# Mutating an antibody Fv against a PemK/MazF family toxin

A tyrosine on a target loop marked one edge of the binding site, beside a helix carrying glutamates, leucines and a lysine. The target was a type II toxin-antitoxin system PemK/MazF family toxin from Bacillota, possibly a single domain of it. Every structure and binding effect described here was computed, not measured.

Target: MTGKAYVSTFQYYDIRSKKMSFKSRPVLVIGQADTSDYVVLPISRVTNKANLDNYYDVPIDPTDAPKMNLKQLSYVRTHKQTVVNAASLTKEIIDFRTEYEEIYLKILSKVEEFQSDLIKNAI

Starting Fv: VH: EVQLQQSGTVLARPGTSVKMSCKASGYTNTGYYMHWVKQRPGQGLEWIGSIYLSNGDTNYKQKFKGKAKLTAVTSASTAYMEVNSLTNEDSAVYYCTRDSSYVSAAYWGQGTLVTVSA VL: DIQMTQTTSSLSASLGDRVTIGCRASQDILSNLNWYQQKPDGAVRLLIYYISVLHSGVPSRFSGSGSGTHFSLTISNLEQEDIGTYFCHQSFGRLHTFGSGTKLEIK

Computed backbone of the complex, before any changes:
């Protein structure tokens, strides 16, 4: 799982429709938190550009990473690590670490930098 | 392949300003930083600042705040640097360099020579 | 600001030699250390990024090593085309720094 990009699918209650619904997003798996839980980075268009972090949002252009099947410019959000259950990782998109090793190294470098800053500020 | 073409040599007088350009061509994406670097004759490379091409956000080394101004025209894939209040200390070659998808300062322009003399 | 120190300002070596150029950061920069070559005509190119990753098109006789605050560039089997000035560069955070450079000449 580590190094692979997945579609992450979540079930939620839609108050408007009063029914259970599903939301899907691409994620990059960077580690395992325990036996059944994984650490992932969201992949997002960041439609509201006021929310874009020029430094920690690593751009993925569809032309640079065509095997990701992205429709438009998207970002790996390296400052937004999330723990998800393995069951929510519903479809493997690609082995990102193997196919895009150089971009993967940049992503990991940004994660490392963010975590170092987080720890320094928590002390 | 990204190519960076910088504007030509400038001969300038003290106290004036110069504005130089850096145009990106080839396959380009505006979700990257462009950096500017100064090199005086016989000296090393000195980082000036950066601009995020898609929205114009800037970072400056403290020494250059108020001295250098970075701007960009996204639709023209062109970044600019203006250096004001020129002195002999501003005589240098100025490089632009752009990040790639995997590393900072991956692509370099040919440099712009600025000579300041009375 | 993070300071980048290259204590050797110039280095003279013979063809076929193995040379090592050092670089020190004033604080831990993690893996954010890159190496550049400036040719005598002024052209600058990326050699190595993230301490040890060889850039595309760079000969395998170039290698990088180090961690944290101490870094090295090694050129094995020195060739005439390796003449130039070598700069380390830290890209930790939004403010960058180049080392002062090490000029390499061939005897």
């Amino acid at each position: 799982m580590t190094g692979k990009a997945y579609v992450s699918t979540f079930q939620y209650y839609d108050i408007r429709s009063k029914k259970m619904s599903f939301k899907s997003r691409p994620v990059l798996v960077i580690g395992q938190a325990d036996t059944s839980d994984y650490v992932v980075l969201p992949i997002s268009r960041v439609t509201n550009k006021a929310n874009l972090d020029n430094y920690y949002d690593v751009p993925i252009d569809p032309t640079d990473a065509p095997k990701m099947n992205l429709k438009q410019l998207s970002y790996v959000r390296t400052h937004k690590q999330t723990v998800v259950n393995a069951a929510s990782l519903t479809k493997e998109i690609i082995d990102f670490r193997t196919e895009y090793e150089e971009i993967y190294l940049k992503i990991l470098s940004k994660v490392e930098e963010f975590q170092s800053d987080l720890i320094k500020n928590a002390i | 392949e990204v190519q960076l073409q910088q504007s030509g040599t400038v001969l300038a007088r003290p106290g004036t300003s110069v504005k130089m350009s850096c145009k990106a061509s080839g396959y380009t994406n505006t979700g990257y930083y462009m950096h500017w670097v100064k090199q005086r004759p016989g000296q090393g490379l000195e980082w000036i600042g950066s601009i995020y091409l898609s929205n114009g956000d800037t970072n400056y080394k403290q020494k250059f705040k108020g001295k250098a101004k970075l701007t960009a025209v996204t639709s023209a894939s062109t970044a600019y640097m203006e250096v004001n209040s020129l002195t002999n200390e501003d005589s240098a070659v100025y490089y632009c360099t752009r990040d790639s998808s995997y590393v900072s300062a991956a692509y370099w322009g040919q440099g712009t020579l600025v000579t300041v003399s009375a | 600001d993070i300071q980048m120190t290259q204590t050797t300002s110039s280095l003279s070596a013979s063809l076929g030699d193995r040379v090592t150029i050092g670089c020190r950061a004033s604080q831990d920069i993690l893996s954010n250390l890159n190496w550049y070559q400036q040719k005598p005509d002024g052209a600058v190119r990326l050699l190595i990024y993230y301490i040890s990753v060889l850039h595309s098109g760079v000969p395998s006789r170039f290698s990088g090593s180090g961690s944290g605050t101490h870094f090295s560039l090694t050129i094995s089997n020195l060739e005439q085309e390796d003449i130039g000035t070598y700069f380390c560069h830290q890209s930790f955070g939004r403010l960058h720094t180049f080392g002062s450079g090490t000029k390499l000449e061939i005897k």

Numbering runs sequentially along each chain rather than by an antibody scheme. Binder residues are labelled VH or VL, and unlabelled residues belong to the target.

## Trial 1: VH Y102M

VH Tyr102, in CDR-H3, packed against Glu102. Replacing it with methionine was expected to hurt, so the starting design remained the running best. Methionine still reached Glu102, and hydrogen bonds appeared elsewhere, leaving the loss unexplained by contacts. A rigid ring may suit this surface better than a flexible chain.

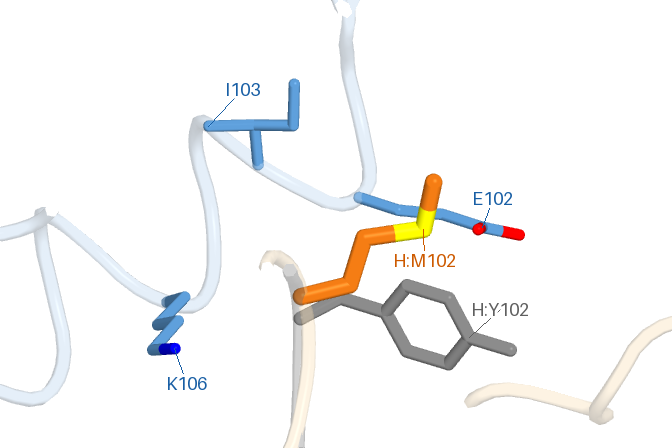
VH Y102M near Glu102, Ile103 and Lys106, with the old side chain gray, the new one orange and target residues blue. Each close-up shows one of several predicted models, with close polar atoms joined by dashes; a bond that most other predictions lack is treated as absent in the text.

## Trial 2: VH Y52F, VL Y49S

VH Tyr52, in CDR-H2, lay against Leu52 and Asn54, while framework VL Tyr49 hydrogen-bonded to Glu102. The predicted effect was neutral, and the pair was set aside. Phenylalanine preserved the packing and serine supplied the hydrogen bond, suggesting that each retained the useful part of its tyrosine.

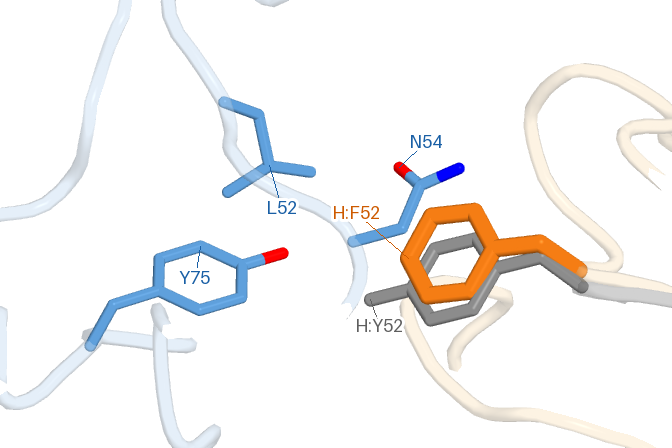
VH Y52F with Leu52, Asn54 and Tyr75.

## Trial 3: VH N29A, Y32F, Y52I, S101G

In CDR-H1, VH Asn29 hydrogen-bonded to Asp61 and VH Tyr32 rested on Pro59. VH Tyr52 met Leu52 and Asn54, and VH Ser101, in CDR-H3, grazed Asp64, Ile103 and Lys106.

The result was a predicted loss. Alanine could only pack on Asp61, the other new residues made little or no contact, and the pose shifted. CDR-H3 also lost its hold on Glu102 and Lys106, so the cost may have been spread across several loops.

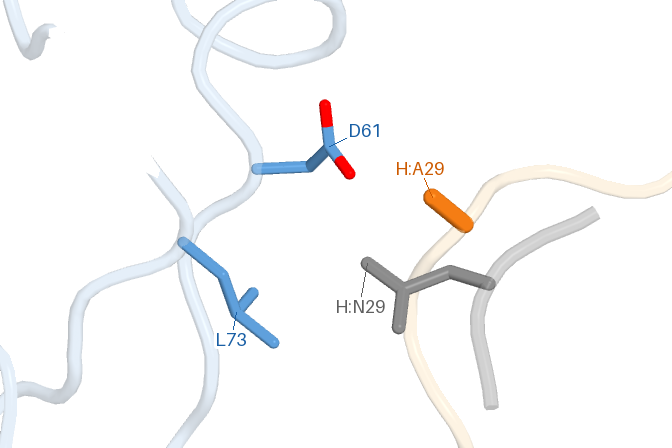
VH N29A with Asp61 and Leu73.

## Trial 4: VH Y32R, S100K

VH Tyr32 packed on Pro59, and the backbone of VH Ser100 hydrogen-bonded to Lys106. These mutations were expected to hurt. Arginine only brushed Pro59 and Asp64, and the new lysine found no steady partner. Added positive charge near Lys106 may have been unfavorable.

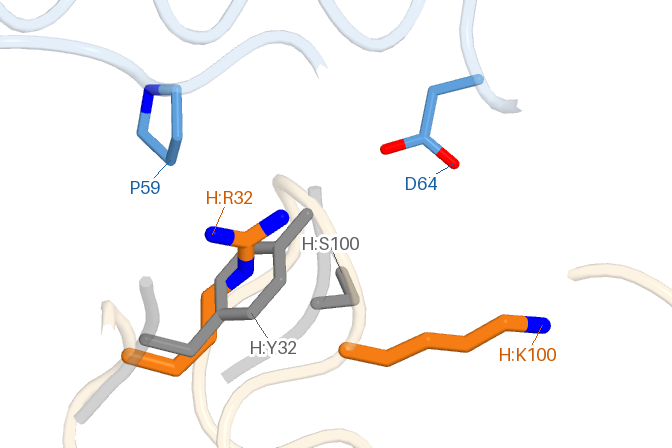
VH Y32R and S100K with Pro59 and Asp64.

## Trial 5: VH Y27R, VL G93Y

VH Tyr27, in CDR-H1, hydrogen-bonded to Asp61 and Thr63 and packed on Asp64. VL Gly93, in CDR-L3, bonded through its backbone to Tyr55 and Glu113.

Predicted binding was essentially unchanged, and neither mutation was kept. Arginine made no lasting contact, while the new tyrosine preserved the backbone bonds. Glycine was apparently not essential there.

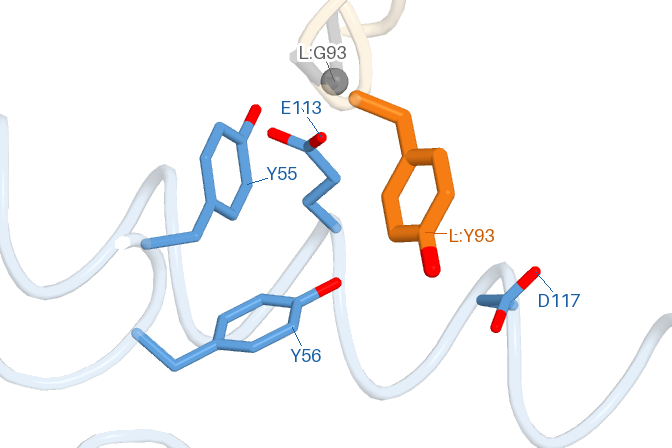
VL G93Y with Tyr55, Tyr56, Glu113 and Asp117.

## Trial 6: VH G31L

VH Gly31, in CDR-H1, made only glancing contact with Pro59. Leucine brought neither a predicted gain nor a loss and was not adopted. It packed on hydrophobic Pro59 and Leu73, but VH Tyr33 and VH Asn55 lost contacts with Asn54, perhaps cancelling the benefit.

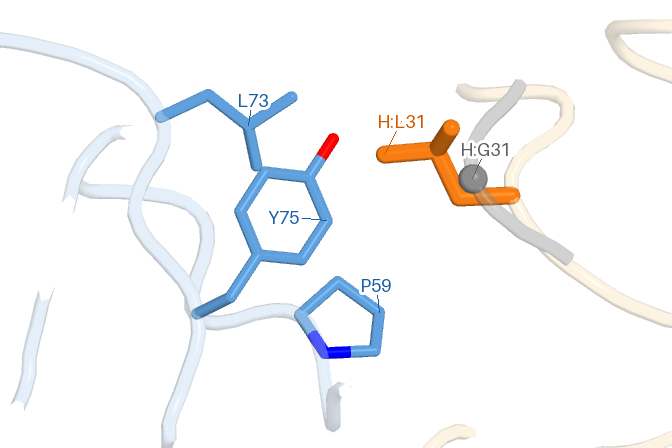
VH G31L with Pro59, Leu73 and Tyr75.

## Trial 7: VH N55Q, S101K; VL G93N, R94W

VH Asn55 hydrogen-bonded to Asn54, and VH Ser101 sat loosely by Asp64, Ile103 and Lys106. VL Gly93 bonded to Tyr55 and Glu113, and VL Arg94 packed on Tyr55.

A large predicted loss followed. The Fv could not be placed reliably, so contacts offered no explanation. Altering both heavy- and light-chain footholds on the Asn54–Tyr55 loop may have contributed.

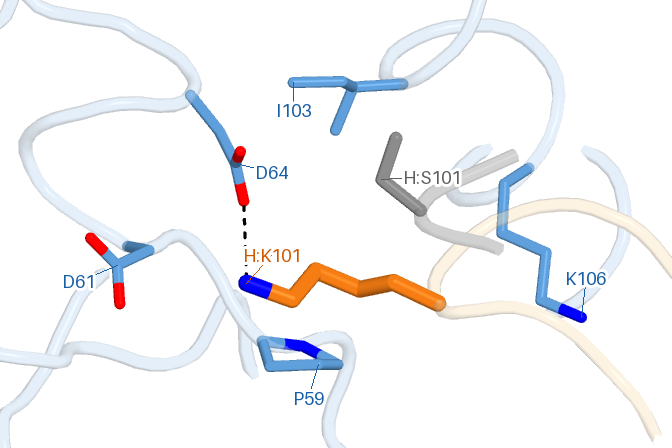
VH S101K with Pro59, Asp61, Asp64, Ile103 and Lys106.

## Trial 8: VH S101G, Y102L, V103S; VL Y50W

VH Tyr102 packed on Glu102, while its neighbors VH Ser101 and VH Val103 skimmed the surface around Lys106. VL Tyr50, in CDR-L2, covered Leu105, Lys106 and Ser109.

The combination was expected to hurt. The new leucine engaged Asp64 and Ile103, serine took over at Glu102, and tryptophan reached Leu108 instead of Lys106. The VH Ser100 bond to Lys106 and VH Tyr32 packing on Pro59 disappeared, possibly outweighing the new contacts.

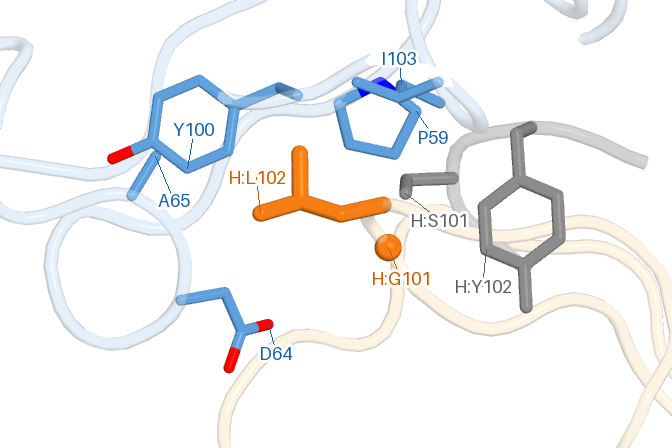
VH Y102L and S101G with Pro59, Asp64, Ala65, Tyr100 and Ile103, the old binder overlaid on the new pose.

## Trial 9: VH S101D, VL G93L

VH Ser101 lay lightly against Asp64, Ile103 and Lys106, and the VL Gly93 backbone bonded to Tyr55 and Glu113. The predicted loss was large, and no dependable pose emerged. Since VL position 93 had tolerated tyrosine, bulk alone seemed an unlikely cause. Repulsion between the new aspartate and Asp64 was plausible but never tested in isolation.

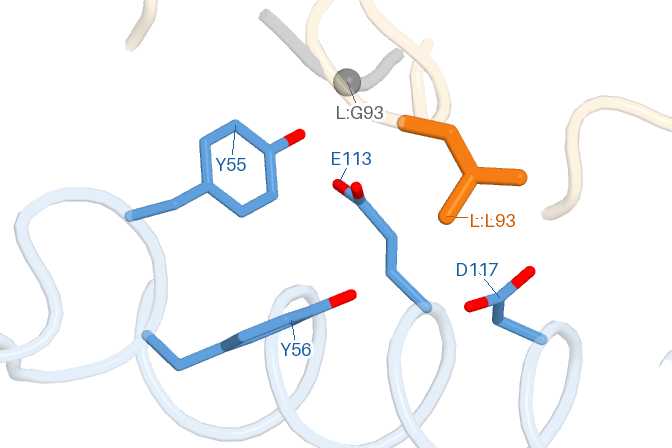
VL G93L with Tyr55, Tyr56, Glu113 and Asp117.

## Trial 10: VH Y33W; VL L30R, F92Y, R94N

VH Tyr33 packed on Asn54, VL Leu30 on Glu112 and Glu113, VL Phe92 on Glu113, and VL Arg94 on Tyr55. Changing them together was expected to hurt badly. The modelled pose was too uncertain to reveal why. As in trial 7, VL Arg94 had been replaced, though again among other mutations.

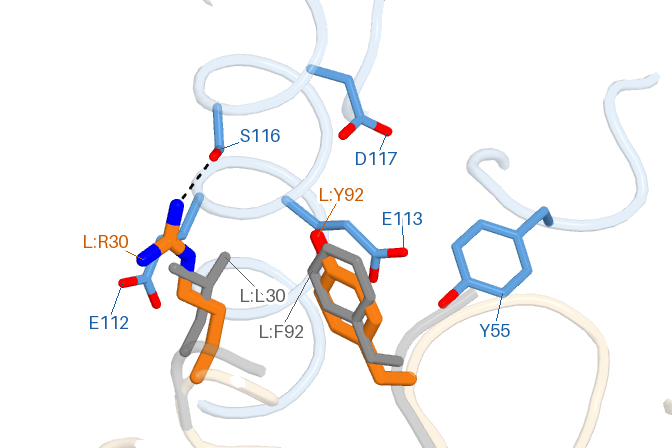
VL L30R and F92Y with Tyr55, Glu112, Glu113, Ser116 and Asp117.

## Trial 11: VH Y27R, G31L; VL V53K, F92K

VH Tyr27 engaged Asp61, Thr63 and Asp64, and VH Gly31 grazed Pro59. VL Val53, in CDR-L2, brushed Leu105, while VL Phe92 packed on Glu113.

This set gave a predicted gain and became the running best. Arginine formed a salt bridge with Asp64, and leucine covered Pro59 and Leu73. VL Lys53 packed on Leu105, and VL Lys92 on Glu113, albeit near the like-charged Lys120. The backbone bond to Lys106 passed from VH Ser100 to VH Ser101, and VL Ser31 bonded to Glu112.

Positive charge probably suited this acidic site. Both VH mutations had appeared in neutral trials, hinting at the lysines or the combination as the cause.

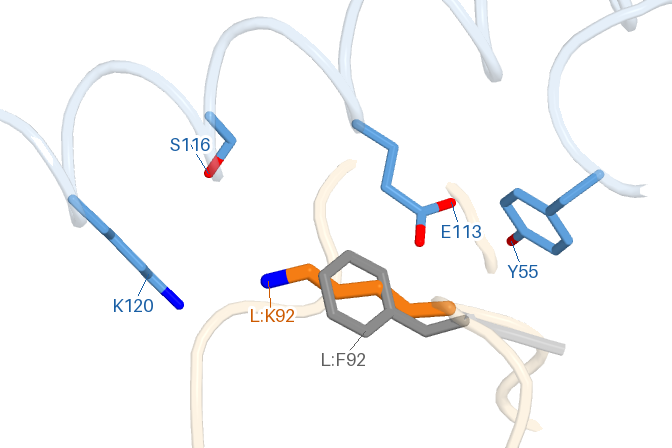
VL F92K with Tyr55, Glu113, Ser116 and Lys120.

## Trial 12: VL S31Y

In the running best, VL Ser31 of CDR-L1 hydrogen-bonded to Glu112. Tyrosine was expected to help and was carried forward. It packed on Leu105 and Ser109 and hydrogen-bonded to their backbone. Pairing a broad ring with a hydroxyl likely fitted this helix face well enough to offset the light chain's lost packing on Glu113.

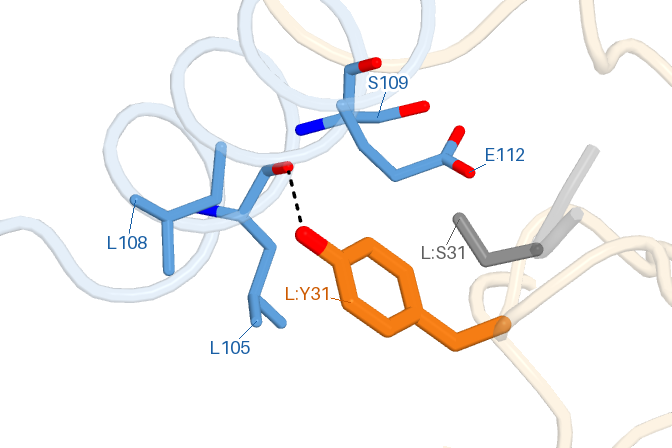
VL S31Y with Leu105, Leu108, Ser109 and Glu112.

## Trial 13: VH Y52N, S101P

VH Tyr52 packed on Asn54, and the VH Ser101 backbone bonded to Lys106. A predicted gain made this variant the running best. Proline kept that bond and added packing on Asp64, perhaps also stiffening CDR-H3. VH Asn52 hardly reached Asn54, but VH Asn55 and VH Asp57 now packed against it. Neither mutation could be credited alone.

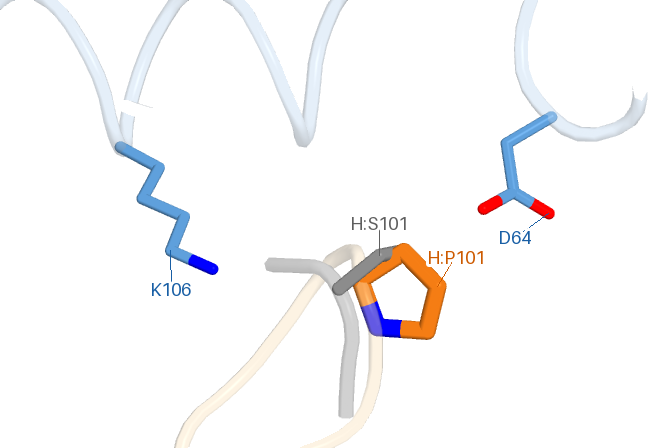
VH S101P with Asp64 and Lys106.

## Trial 14: VH Y32P, Y102L

VH Tyr32 now only skirted Pro59, Asp64 and Lys106, while VH Tyr102 packed on Glu102 and Ile103. The pair produced a predicted loss and was dropped. Leucine kept both contacts, but proline made no steady one, and VH contacts with Leu73, Tyr55 and the Asn54 backbone fell away. Proline may have distorted CDR-H1, or leucine may have replaced the ring poorly.

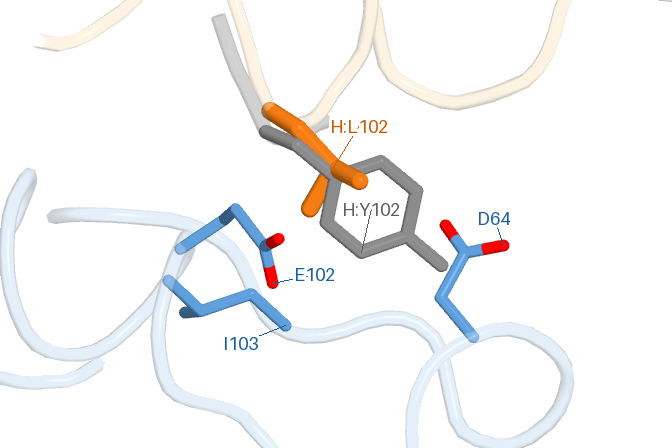
VH Y102L with Asp64, Glu102 and Ile103.

## The final design

The best design came from trial 13, a large predicted gain over the start with a confidently modelled interface. It carried VH Y27R, G31L, Y52N and S101P, plus VL S31Y, V53K and F92K.

Final Fv: VH: EVQLQQSGTVLARPGTSVKMSCKASGRTNTLYYMHWVKQRPGQGLEWIGSINLSNGDTNYKQKFKGKAKLTAVTSASTAYMEVNSLTNEDSAVYYCTRDSPYVSAAYWGQGTLVTVSA VL: DIQMTQTTSSLSASLGDRVTIGCRASQDILYNLNWYQQKPDGAVRLLIYYISKLHSGVPSRFSGSGSGTHFSLTISNLEQEDIGTYFCHQSKGRLHTFGSGTKLEIK

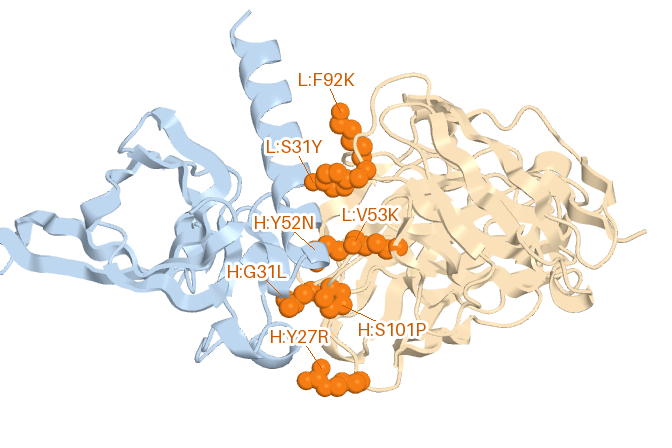
The final complex, with the target pale blue, the binder pale orange and side chains differing from the start as orange spheres.

## What this target wants

Along the helix, the predictions favored tyrosine at VL 31 against Leu105 and Ser109, the only gain traced to a single mutation. They also favored keeping VH Tyr102 over Glu102 and Ile103. Lysines at VL 53 and 92 ended in salt bridges with Glu101 and Glu112, while VL Asn32, Tyr49 and Tyr50 supplied further hydrogen bonds and packing.

Elsewhere, the favored design placed hydrophobic VH Leu31 on Pro59 and Leu73, and hydrogen-bonding VH Arg27 and Asn29 at Thr63 and Asp61. Compact VH Pro101 met Asp64 and bonded through its backbone to Lys106. VH Asn55 and Asp57 held Asn54, while VH Tyr33, VL Gly93 and VL Arg94 surrounded Tyr55.

The predictions disfavored non-aromatic residues at VH 102. They also argued against replacing VH Tyr32 or VL Arg94 and against charge at VH 100 or 101, although those changes were only tried in combination.